Student: Which surface of proteasome subunit alpha type-4 does this minibinder cover?

The target sequence is MSGYDRALSIFSPDGHIFQVEYALEAVKRGTCAVGVKGKNCVVLGCERRSTLKLQDTRITPSKVSKIDSHVVLSFSGLNADSRILIEKARVEAQSHRLTLEDPVTVEYLTRYVAGVQQRYTQSGGVRPFGVSTLIAGFDPRDDEPKLYQTEPSGIYSSWSAQTIGRNSKTVREFLEKNYDRKEPPATVEECVKLTVRSLLEVVQTGAKNIEITVVKPDSDIVALSSEEINQYVTQIEQEKQEQQEQDKKKKSNH

The starting binder is MEIDDLEFFEEEFLERLIEIAERGDDNEVFFFFDSDDYYYHFKLYKNSDGKYEIKLLEEYRKER

This is the structural model for those sequences.
Amino acid sequence: MSGYDRALSIFSPDGHIFQVEYALEAVKRGTCAVGVKGKNCVVLGCERRSTLKLQDTRITPSKVSKIDSHVVLSFSGLNADSRILIEKARVEAQSHRLTLEDPVTVEYLTRYVAGVQQRYTQSGGVRPFGVSTLIAGFDPRDDEPKLYQTEPSGIYSSWSAQTIGRNSKTVREFLEKNYDRKEPPATVEECVKLTVRSLLEVVQTGAKNIEITVVKPDSDIVALSSEEINQYVTQIEQEKQEQQEQDKKKKSNH
Amino acid sequence: MEIDDLEFFEEEFLERLIEIAERGDDNEVFFFFDSDDYYYHFKLYKNSDGKYEIKLLEEYRKER
Repeated sequence: MSGYDRALSIFSPDGHIFQVEYALEAVKRGTCAVGVKGKNCVVLGCERRSTLKLQDTRITPSKVSKIDSHVVLSFSGLNADSRILIEKARVEAQSHRLTLEDPVTVEYLTRYVAGVQQRYTQSGGVRPFGVSTLIAGFDPRDDEPKLYQTEPSGIYSSWSAQTIGRNSKTVREFLEKNYDRKEPPATVEECVKLTVRSLLEVVQTGAKNIEITVVKPDSDIVALSSEEINQYVTQIEQEKQEQQEQDKKKKSNH
Repeated sequence: MEIDDLEFFEEEFLERLIEIAERGDDNEVFFFFDSDDYYYHFKLYKNSDGKYEIKLLEEYRKER
């Protein structure tokens, strides 16, 4: 019972994290992000929001950032805060390579990011980051996909499929109904399709407002083109229409 | 769930941890605490009896 009693005393009068509620609200107002583990990949999907008709979306920064060759991060919440976390994560990933002579594991990087977030809840003169993250990748020389979430309080956890940001409750409900942990998507295509389906529950303006990044073993990370994403969206919409026509036929054949 | 040793944690924080552990992978969740002299790394997890426990994973002494 090494530190258990000490942990309890630490949490009593000084352990409160009162200011994280404002940070959590910033996350809930951020654009939606989704992560889905397949059998041999991890897919990150992100909502792009363009509220200005004159805004050039070609120069809008991606919501998915490569932290190291094998690990990516997406976020929901305050863009400026995310850039600070991403820079710190990149520096730590590079430092780990130099000092430990191996790339970070996904859990190590997640733990580092979460630790930075926690310190900003308890240090005087700073505020919590208004950001939650999804961190995805494969550990060096490993083929087990990894997906983690961090939140403003410094809590982090592992997920088979998860979503953060606005309308995440709707997307999460979709994932809980359509993702079977015992039978994860067997192919990259199935995993991408499930990810796009989940985002289409809340994204109303079509394929141009979706980003998809596919992570495979051995530092194989690819962002899908707009054309590829549109093909998935079109296929999914056609399947919905065909299902609705079948449902009408069953209803009218009585 | 057995939480007698957890009565010193803020109830809202503990409820958040348990919610995450119930819904996430492996029925576990990780968090930190920063004291005057130490950084602490904890795990809350569901043990083999189906009850939640908190385990200290690491502690780091702060430099002075």

Tutor: It covers the target's N-terminal segment, the strand region around I155 to W159, and the helix running through R111 to Q122. The structures and binding outcomes here are all computed, not measured.

Student: What happens in the binder's first strand with F to Y at position 31 and D to N at position 34?

Tutor: The modelled interaction gets weaker, so the starting design remains the running best. Y31 lies closer against target G154 and I155 and reaches Q118, while N34 trades target Q122 for Q118 and R119. The binder shifts, and its F32 and E58 lose target R111, which may outweigh the gains.

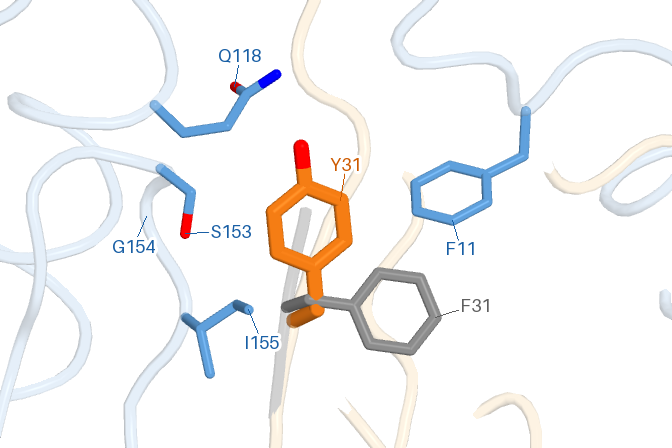
F to Y at position 31 near target Q118, G154 and I155, with the old side chain gray, the new one orange and target residues blue. Each close-up shows one of several predicted models, with close polar atoms joined by dashes; the discussion ignores those that don't recur across predictions.

Student: And D to V at position 4, in the opening loop?

Tutor: This is expected to enhance affinity, and it becomes the running best. The aspartate has no steady partner, whereas valine grazes target L8 and F11, plausibly suiting these nonpolar neighbours. The binder also repositions and its I20 leaves target I155, so that light touch may not be the whole explanation.

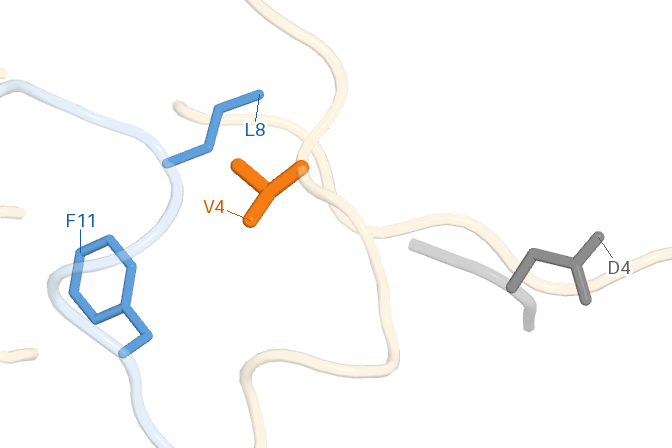
D to V at position 4 near target L8 and F11, with the old binder laid onto the new pose.

Student: What about E to D at position 10, just before the helix?

Tutor: Predicted affinity is about the same, and the change is not kept. The shorter acid gives up target P13 and only brushes S12, while binder I20 regains target I155.

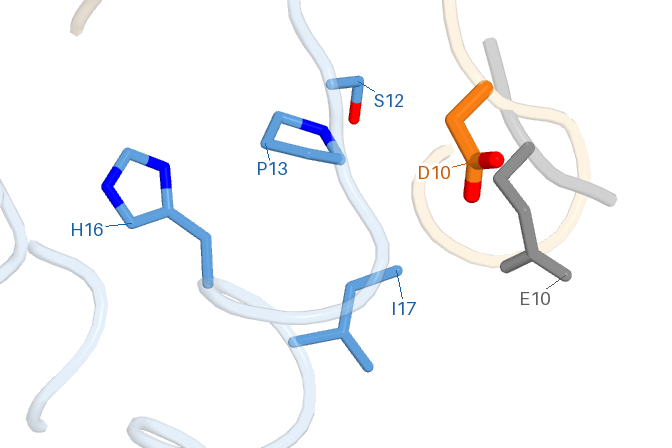
E to D at position 10 near target S12 and P13.

Student: Suppose we combine V to W at position 4, V to M at position 29 and F to W at position 30?

Tutor: That variant is expected to be a weaker binder and is set aside. W4 meets target R6 instead of L8 and F11. In the first strand, M29 moves from target S157 to I155, and W30 keeps its backbone hydrogen bond with Y156 while adding Y148 and S157. Bulkier residues find new contacts, but these do not explain the decline.

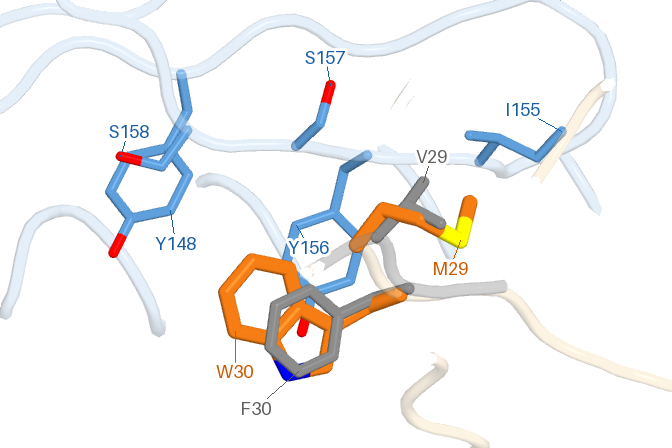
F to W at position 30 and V to M at position 29 near target Y148, I155, Y156 and S157.

Student: How about D to Q at position 34 with E to R at position 59?

Tutor: The pair is predicted to stabilize the complex and joins V4 in the running best. Like the aspartate, Q34 rests against target Q122, but it adds a hydrogen bond involving the backbone. R59, in the third strand, just reaches target S2, where the glutamate has no lasting contact. The longer, neutral glutamine may fit better, though both changes remove negative charge and neither is tested alone.

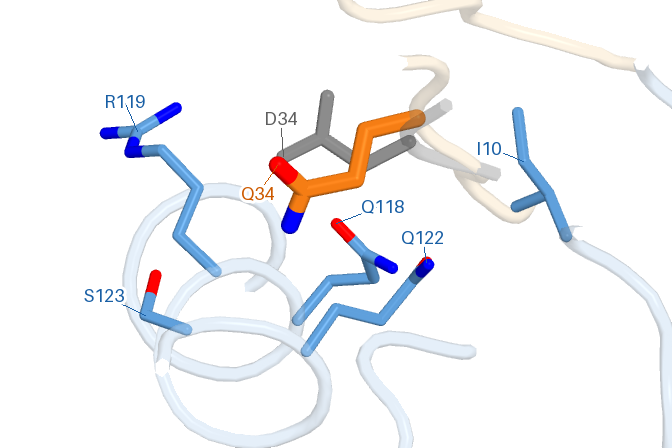
D to Q at position 34 near target R119 and Q122.

Student: What of I to L at position 3 and D to E at position 25?

Tutor: The modelled interaction holds level, so neither is adopted here. Position 3 stays clear of the target. In the loop after the helix, E25 preserves the salt bridge to target K37 and hydrogen bonds with S158 and S160, though not the bridge to R181. Either acid appears to serve.

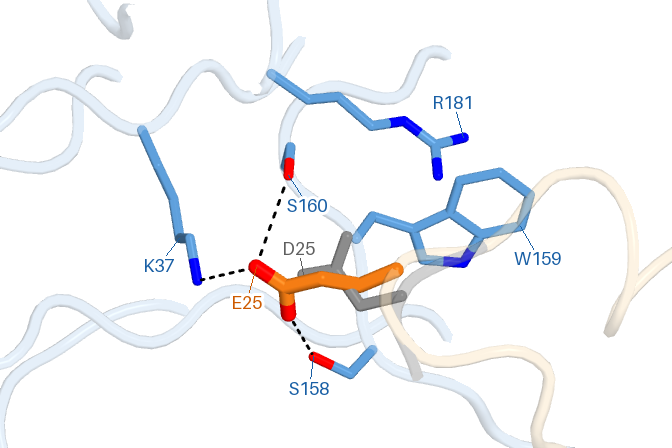
D to E at position 25 near target K37, S158, S160 and R181.

Student: And E to Q at position 2, F to V at position 30 and S to M at position 35?

Tutor: These are expected to reduce affinity sharply, and the running best stands. Q2 loses a faint contact with target Y4, and loop residue M35 newly skims R6 and A7. V30 still pairs with target Y156, but offers less surface than an aromatic ring. Binder F8, F13 and R23 also lose target F11, I155 and E176, respectively. The blame cannot be pinned on one change.

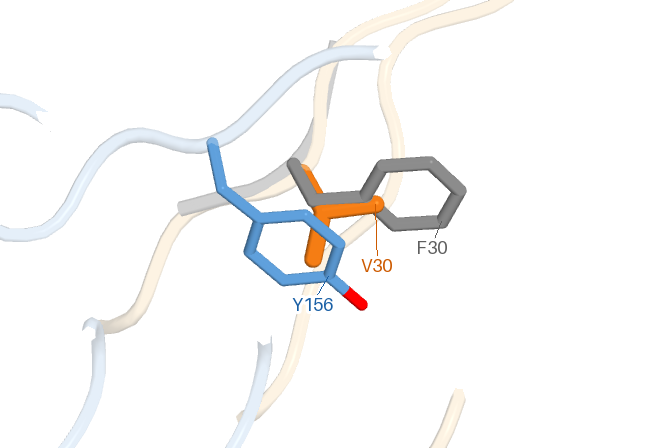
F to V at position 30 beside target Y156.

Student: What do F to G at position 9 and D to G at position 25 do?

Tutor: They are predicted to destabilize the complex and are dropped. Loop position 9 loses its ring and its contact with target F11. G25 has just a backbone hydrogen bond to target R181, replacing the aspartate's salt bridges and its network along S158 to S160. The binder shifts, probably because glycine both removes anchors and loosens loops.

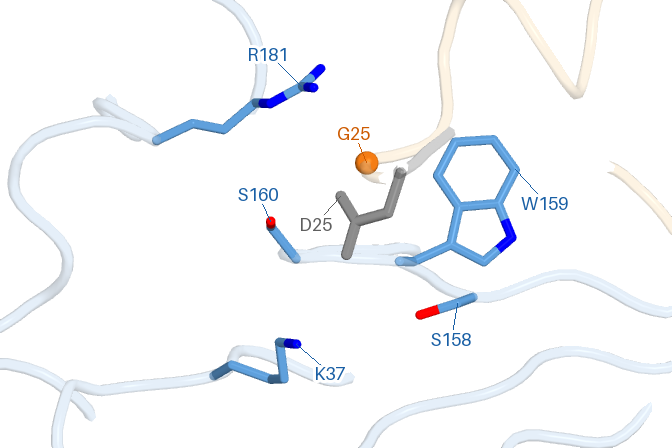
D to G at position 25 near target K37, S158, S160 and R181.

Student: What about R to K at position 16 with G to W at position 24?

Tutor: The modelled interaction gets much weaker, so both are left behind. On the helix, K16 retains the salt bridge to target E151 and adds contact with I155. W24, in the following loop, spreads over target A161, L175, E176 and R181, but binder D25 loses K37 and S158. The large ring may push its neighbour out of place, although the lysine could contribute too.

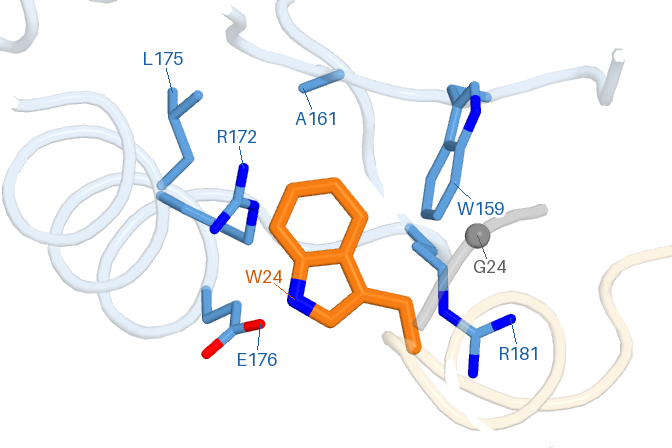
G to W at position 24 near target A161, L175, E176 and R181, with the old binder laid onto the new pose.

Student: And I to L at position 3, G to A at position 24 and D to E at position 25?

Tutor: This variant is expected to be a stronger binder, and all three changes enter the running best. L3 remains away from the target, and E25 holds target K37, S158 and S160. A24 exchanges glycine's backbone bond to target R181 for contact with W159. Since the other two changes together are neutral, alanine seems to make the difference, perhaps by laying a methyl against the tryptophan without crowding E25.

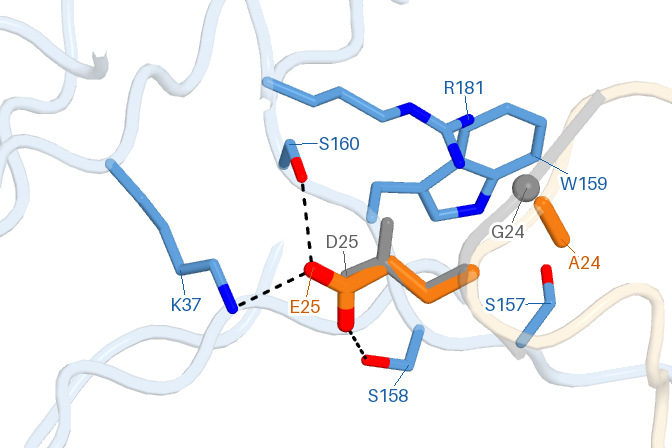
D to E at position 25 and G to A at position 24 near target K37, S158, W159 and S160.

Student: In the opening loop, what about E to I at position 2, F to A at position 8 and E to D at position 10?

Tutor: Expected affinity hardly moves, and the running best is unchanged. Position 2 slips from target Y4 to a glancing contact with D5, and position 8 swaps target M1 and D5 for S9. D10 avoids the glutamate's closeness to the like-charged target D14 and brushes F11, P13 and I17, with no net benefit.

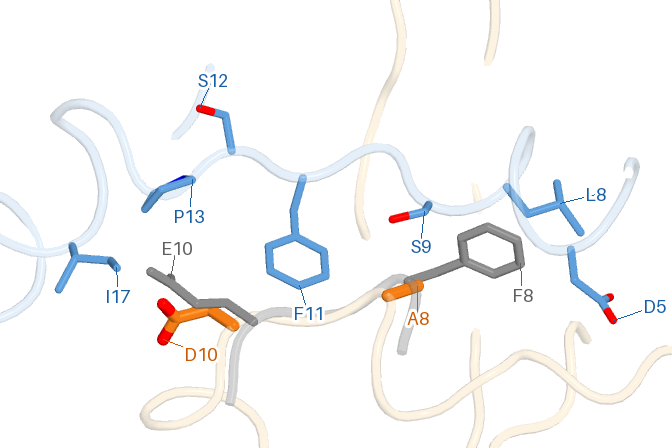
F to A at position 8 and E to D at position 10 near target D5, S9, F11 and P13.

Student: And E to I at position 2 alone?

Tutor: The complex is predicted to be about equally stable, so glutamate stays. Both side chains lean on target Y4, suggesting that this contact needs no charge. Binder F8 loses target D5 at no apparent cost.

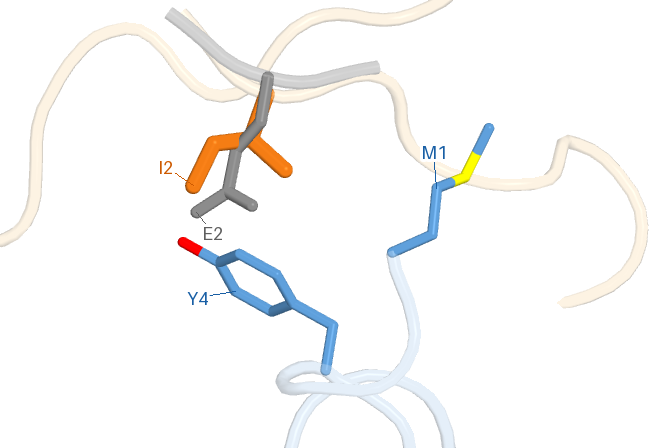
E to I at position 2 near target M1 and Y4.

Student: What if E to I at position 2 comes with D to S at position 5 and F to L at position 33?

Tutor: It is expected to be a comparable binder and is not carried forward. I2 loses target Y4, and position 5 has no steady contact either way. In the first strand, L33 meets target F11 in place of Q122, while binder Q34 keeps a different hydrogen bond to Q122. A smaller nonpolar residue seems acceptable here.

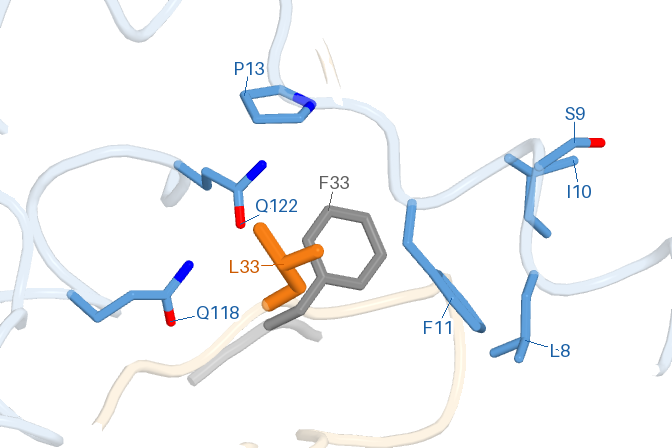
F to L at position 33 near target F11 and Q122.

Student: How does F to A at position 8 fare by itself?

Tutor: The modelled interaction is essentially unchanged, and phenylalanine is retained. Alanine touches target L8 rather than M1 and D5, so the ring's contacts appear dispensable.

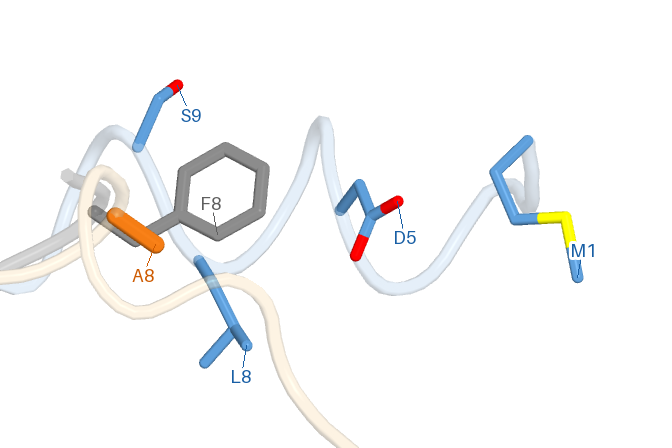
F to A at position 8 near target M1, D5 and L8.

Student: And E to D at position 2, A to V at position 24 and Y to S at position 40?

Tutor: Together they are predicted to destabilize the complex greatly and are not kept. D2 loses target Y4. V24 still touches target W159, but binder R23 loses its backbone bond to R181 and E25 its bridge to K37, hinting at crowding. In the second strand, S40 gives up the tyrosine's contacts with target A7 and L8 and only grazes I10. Either region could be responsible.

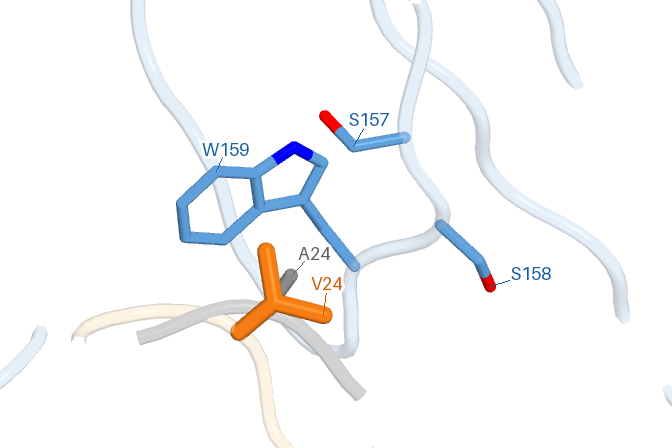
A to V at position 24 near target S158 and W159.

Student: Which design comes out best overall?

Tutor: The one carrying L3, V4, A24, E25, Q34 and R59. It is expected to be a much stronger binder than the start, and its interface is modelled with confidence.

Its sequence is MELVDLEFFEEEFLERLIEIAERAEDNEVFFFFQSDDYYYHFKLYKNSDGKYEIKLLERYRKER

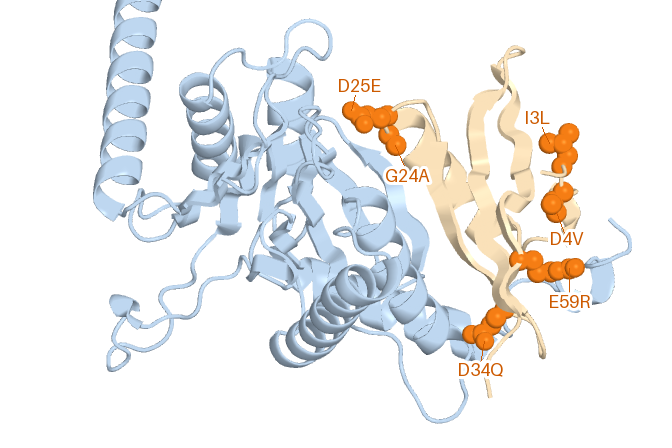
The final complex, with the target pale blue, the binder pale orange and side chains that differ from the start as orange spheres.

Student: So what does this target want from a binder?

Tutor: The predictions favor a nonpolar core, with binder F13, L17, I20 and F31 around target I155, F30 pairing with Y156, F32 against the R111 helix, and Y40 over A7 and L8. Polar anchors surround it: binder R16 to target E151, H41 to Y156, Q34 to Q122, and an acid at position 25 to K37, S158 and S160. Several of these are inferred from contacts alone.

They also favor small nonpolar side chains at two binder sites, valine at position 4 and alanine at position 24, while positions 2, 8 and 10 seem tolerant. Be wary of anything larger than alanine at 24, glycine at 9 and 25, and replacing F30 or Y40, though each of those appears only alongside other changes. Above all, extra contacts are not predicted to pay when existing anchors are lost.